Side-chain substitutions in an antibody Fv against MIX23

The target was protein MIX23 from Pterygota: MAALCLDFLGFQEALKKMRDVDDKIIYALNALPTESFKGQVNSESTCRDLYAKLQESHLARQESIRSCITISASNLKKLREKRETQPDDVDTDNQFRAEQRKLRVLQAELNVEDIIKDRSYKTFNERCRSYFHAGQ

The starting Fv, numbered sequentially along its heavy chain (HC) and light chain (LC), was: VH: QITLKESGPTLVKPTQTLTLTCTFSGFSLSIDIYGPSWIRQPPGKALEWLALISLSGIQYNNPSLKSRLTVTKDTSKNQVVLTMTNMDPVDTATYYCARVFPFGQFDYWGQGTLVTVSS VL: DIQMTQSPSSLSTSVGDRVTITCRASQGIDKFLAWYQQKPGKAPKLLIYEASRLQSGVASRFSGSGSGTDFTFTISSLQPEDVATYFCQQSDDTAWTFGQGTKLEIK

All structures and binding effects were predictions from computer models, and none was measured.

The mutant bearing HC Phe101His + LC Phe32Leu was predicted to engage the target far less tightly than the starting sequence, which remained the parent. HC Phe101 in CDR-H3 had rested against target Glu63, and LC Phe32 in CDR-L1 had covered Thr70, Ile71 and Ser74 on a target helix. The mutant could not be placed reliably on the target, so its contacts were unknown, and the loss could not be assigned to either substitution.

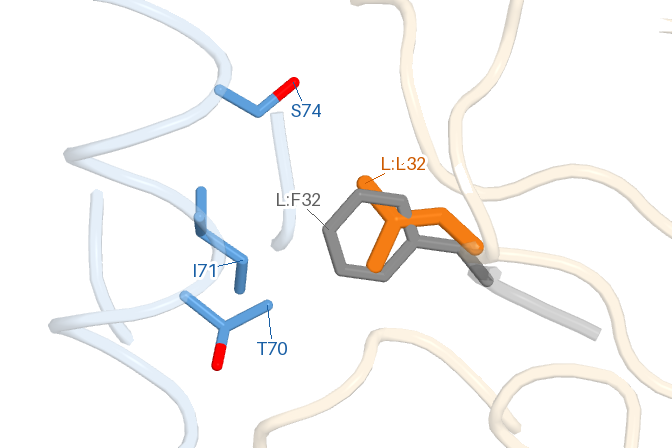
LC Phe32Leu, with the old side chain in gray, the new one in orange, and target Thr70, Ile71 and Ser74 in blue. Dashes in these pictures mark polar contacts in a single prediction; a bond that most other predictions lack is treated as absent in the text.

HC Phe103Leu was computed to bind more strongly than the parent sequence. In CDR-H3, phenylalanine had lain against target Ser67 and Thr70, and leucine kept both while also reaching Ile71. Nearby, HC Phe101 gained contact with target Ser64 and HC Pro102 with target Leu4, although HC Tyr34 lost its hydrogen bond to target Ser64. The smaller, branched side chain may have let the loop settle better against the helix. This mutant became the parent.

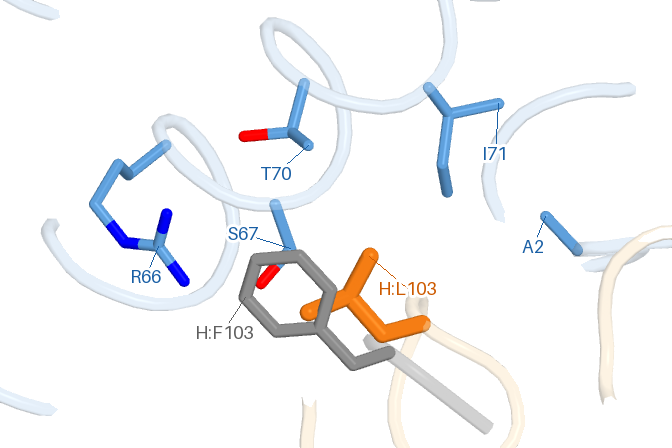
HC Phe103Leu beside target Ser67, Thr70 and Ile71.

For HC Val100Phe, the predicted result was a loss of binding relative to the parent sequence. This CDR-H3 valine had only grazed target Leu4, whereas phenylalanine packed against it, and HC Tyr34 picked up target Leu4 and Cys5. However, HC Ile33 lost target Met18, and HC Leu52 and Tyr60 both lost target Ala3. The ring probably improved its own packing by displacing its neighbors, and valine was kept.

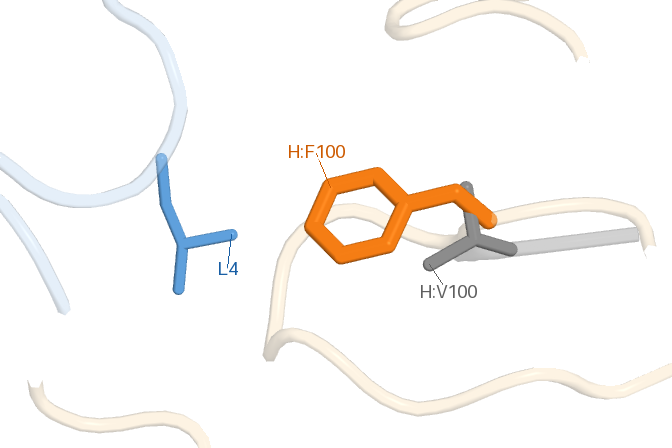
HC Val100Phe beside target Leu4.

With HC Tyr60Met, the Fv was expected to hold the target about as tightly as the parent sequence did. The CDR-H2 tyrosine had touched target Ala3 and Leu6, and methionine retained only Ala3. Other contacts also disappeared, including a backbone hydrogen bond from HC Ser30 to target Lys17. The contacts did not explain why these losses cost so little, but the ring appeared dispensable. The parent was unchanged.

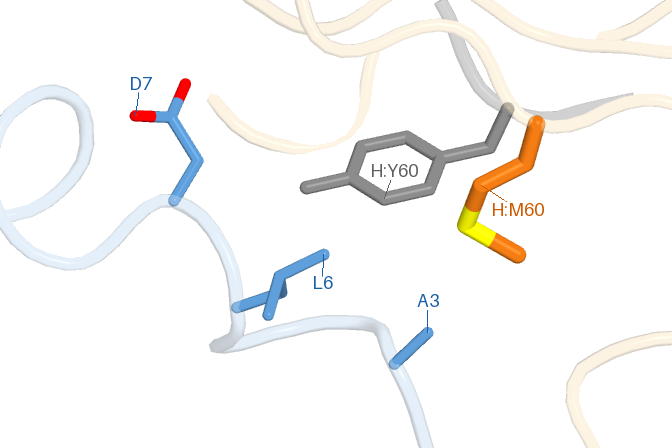
HC Tyr60Met with target Ala3, Leu6 and Asp7.

HC Tyr34Trp was modelled as binding about as strongly as the parent sequence. In that parent, the CDR-H1 tyrosine made only glancing contact with target Leu4 and Ala60. The larger indole packed against target Met18 and Ala60, yet the added contact brought no clear benefit, and the substitution was not carried forward.

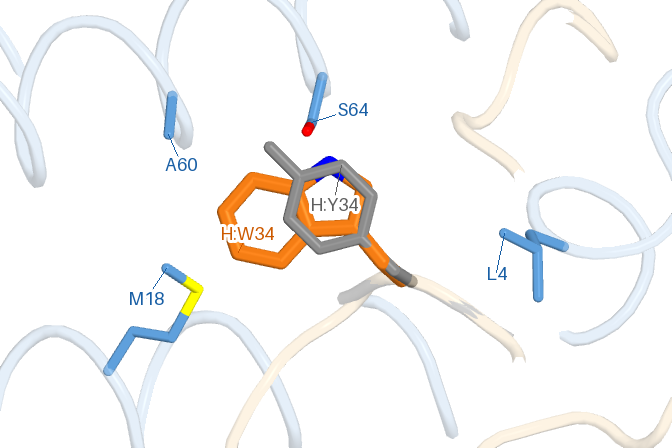
HC Tyr34Trp with target Leu4, Met18, Ala60 and Ser64.

The prediction for LC Phe32His was a large loss of binding relative to the parent sequence. Phenylalanine had covered target Thr70, Ile71 and Ser74, and with histidine no dependable bound arrangement emerged. Histidine is aromatic but smaller and more polar, which probably suited the surface around target Ile71 poorly. A need for a broad, nonpolar ring would also fit the earlier double mutant with leucine here. Phenylalanine stayed.

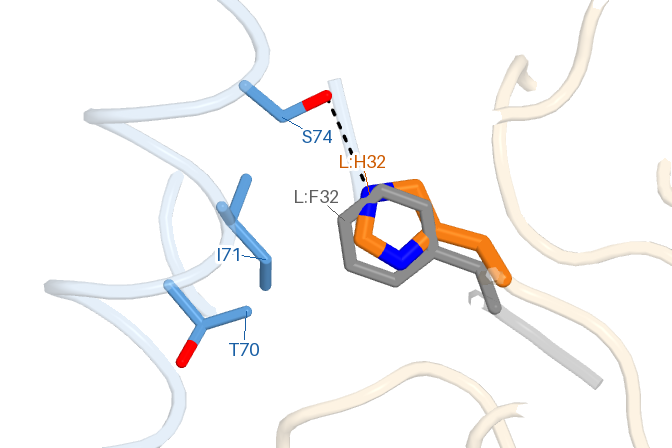
LC Phe32His with target Thr70, Ile71 and Ser74.

The mutant carrying HC Val100Lys was predicted to engage the target less tightly than the parent sequence and was set aside. Valine's light touch on target Leu4 gave way to a lysine with no persistent target contact. HC Ile58 also lost target Asp7, and HC Phe101 lost target Ser64. A charge is costly to bury without a partner, which may have counted against lysine near a nonpolar target residue.

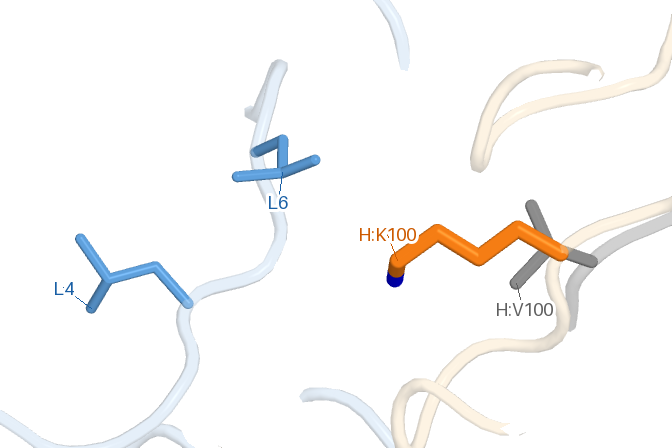
HC Val100Lys with target Leu4 and Leu6.

HC Ile33Leu + LC Trp96Leu was computed to bind more strongly than the parent sequence. In CDR-H1, isoleucine had contacted target Phe11, Ala14, Met18 and Ser64, and leucine kept these while adding Leu15 and Arg61. HC Leu55 also gained target Leu4 and Phe11. In CDR-L3, tryptophan had lain against target Met1 and Ala2, but its replacement made no lasting contact. Leucine branches farther from the backbone than isoleucine, so HC Leu33 plausibly fitted better between the target's helices, although neither substitution was tested alone. Both entered the parent sequence.

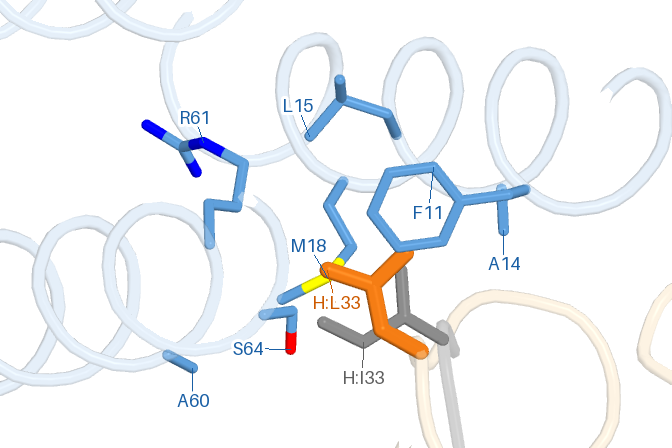
HC Ile33Leu among target Phe11, Ala14, Leu15, Met18, Arg61 and Ser64.

For HC Gly104Trp, modelled binding fell far below that of the parent sequence. The CDR-H3 glycine had just brushed target Ala2, and the mutant had no trustworthy placement on the target. Glycine needs little room and allows backbone angles that other residues disfavor, so tryptophan may have crowded the interface or distorted the loop. Glycine was retained.

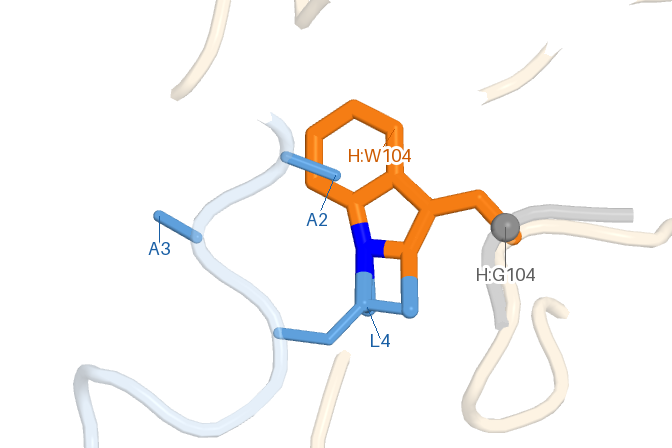
HC Gly104Trp with target Ala2, Ala3 and Leu4.

The Fv bearing LC Ala95Ser was expected to engage the target about as tightly as the parent sequence. Neither side chain at this CDR-L3 position made sustained contact with the target. A hydrogen bond appeared between the backbones of LC Ser91 and target Met1, without evident advantage, and the parent kept alanine.

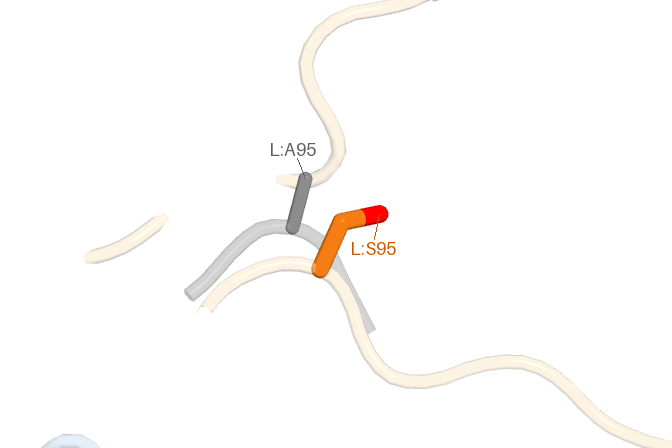
LC Ala95Ser, with no target residue close enough to be drawn.

HC Val100Gln was predicted to bind about as strongly as the parent sequence. Faint contact with target Leu4 was exchanged for faint contact with target Met1 and Ala3, and the backbone bond from LC Ser91 to target Met1 appeared again. Glutamine is uncharged and slimmer than phenylalanine, which may explain why it was tolerated where lysine and phenylalanine were not, though those were tested in an earlier parent. Valine remained.

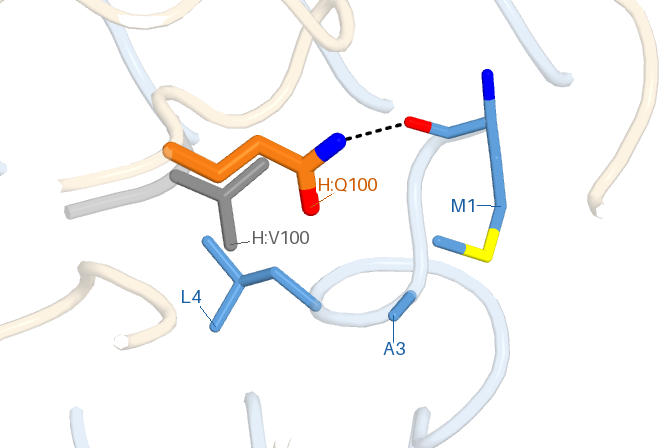
HC Val100Gln with target Met1, Ala3 and Leu4.

For HC Phe101Leu, the computed result was a gain in binding over the parent sequence. The ring had leaned on target Glu63, whereas leucine only skimmed target Leu4. Elsewhere, LC Asp93 formed a backbone-to-backbone hydrogen bond with target Met1. Leucine's own contacts did not explain the gain, but a compact nonpolar residue may have helped the Fv seat itself against the start of the target chain. The substitution was carried forward.

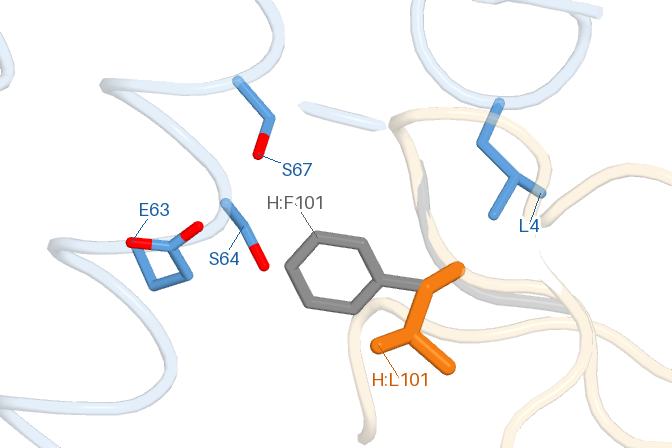
HC Phe101Leu with target Leu4, Glu63, Ser64 and Ser67.

The mutant with HC Asp32Ser was modelled as holding the target more tightly than the parent sequence did. Both residues at this CDR-H1 position made only marginal contact with target Ala14 and Met18, but neighboring HC Ile31 now packed against target Met18. Removing a charge beside this nonpolar patch may have made it easier to shed water and bring the loop close. This mutant became the parent.

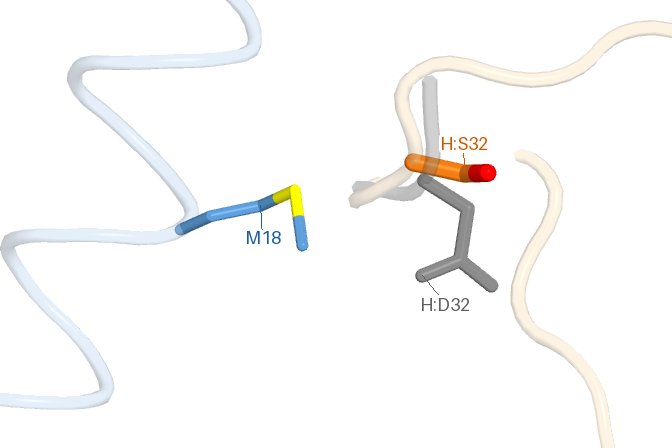
HC Asp32Ser beside target Met18.

HC Leu33Ser + LC Tyr49Arg was predicted to bind far more weakly than the parent sequence. HC Leu33 had nestled among target Phe11, Ala14, Leu15, Met18, Arg61 and Ser64, while serine merely grazed target Leu4. HC Leu55 also lost target Gly10 and Phe11, although HC Pro102 gained target Ser67. At LC framework position 49, tyrosine and arginine alike scarcely reached target Glu63. Losing a hydrophobic anchor seemed the likelier cause, but an effect of the arginine could not be excluded. Neither substitution was kept.

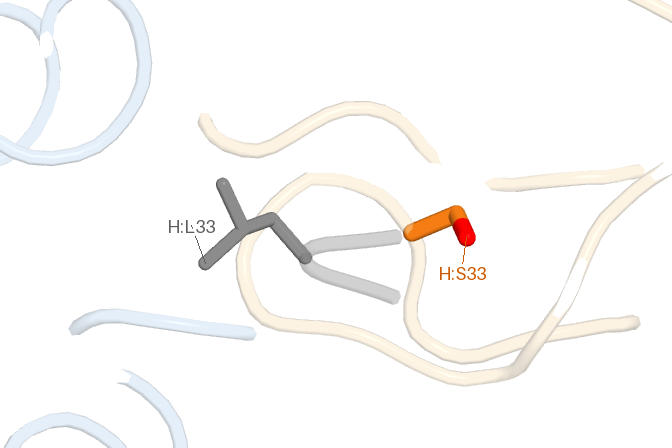
HC Leu33Ser, with the old binder laid onto the new pose and no target residue close enough to be drawn.

The prediction for LC Ser91Ala was binding roughly on a par with the parent sequence. Serine and alanine at this CDR-L3 position both lay at the fringe of target Met1 and Ala2, suggesting that the hydroxyl contributed little. The parent retained serine.

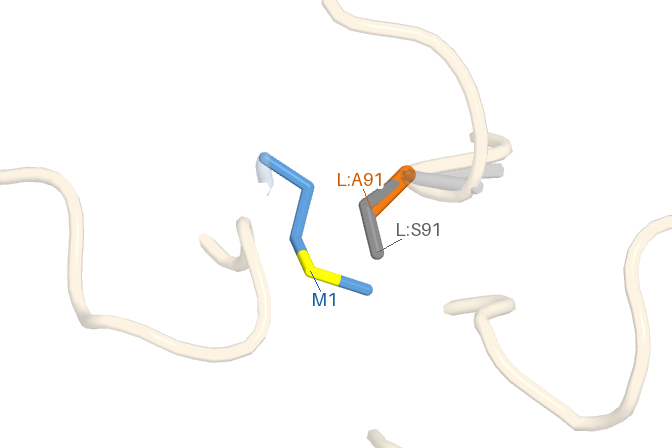
LC Ser91Ala beside target Met1.

The Fv carrying HC Ile53Asn was expected to engage the target about as tightly as the parent sequence. Either side chain at this CDR-H2 position made only slight contact with target Leu4, which probably explained why a switch from nonpolar to polar mattered so little. Isoleucine was kept.

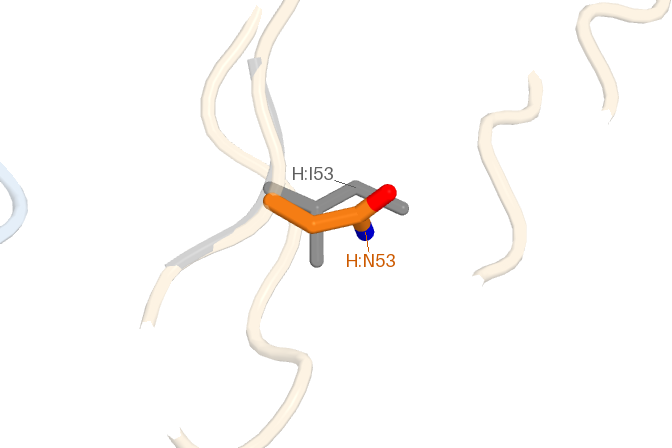
HC Ile53Asn, with no target residue near enough to be shown.

The best design overall carried HC Asp32Ser + HC Ile33Leu + HC Phe101Leu + HC Phe103Leu + LC Trp96Leu. It had a confidently modelled interface and was predicted to bind far more strongly than the starting Fv. Its sequence was: VH: QITLKESGPTLVKPTQTLTLTCTFSGFSLSISLYGPSWIRQPPGKALEWLALISLSGIQYNNPSLKSRLTVTKDTSKNQVVLTMTNMDPVDTATYYCARVLPLGQFDYWGQGTLVTVSS VL: DIQMTQSPSSLSTSVGDRVTITCRASQGIDKFLAWYQQKPGKAPKLLIYEASRLQSGVASRFSGSGSGTDFTFTISSLQPEDVATYFCQQSDDTALTFGQGTKLEIK

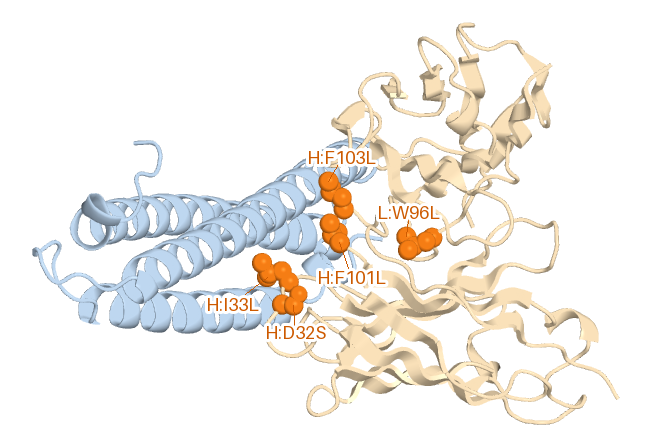
The whole final complex, with the target in pale blue, the binder in pale orange and the side chains that differ from the start as orange spheres.

Taken together, the predictions favored well-fitted nonpolar side chains against the target's helices. These were leucine at HC 33 in the patch around target Phe11, Leu15 and Met18, leucine at HC 103 against target Ser67 and Ile71, and phenylalanine at LC 32 over target Thr70, Ile71 and Ser74. Beside them, the models preferred a small, neutral serine at HC 32 and leucine over phenylalanine at HC 101.

Polar contacts completed the modelled interface, although no substitution tested them directly. HC Ser54 and Ser56 formed hydrogen bonds with target Asp7, LC Asp30 with target Ser74, and the LC Asp93 backbone with target Met1. Salt bridges joined LC Arg53 to target Glu63 and LC Asp92 to target Lys78.

The predictions disfavored a large ring or a positive charge at HC 100, tryptophan in place of HC Gly104, histidine at LC 32 and probably a small polar residue at HC 33. They were largely indifferent to the substitutions tried at HC 34, 53 and 60 and at LC 91 and 95. Overall, they favored side chains that matched the shape and polarity of the target surface over those that simply added bulk.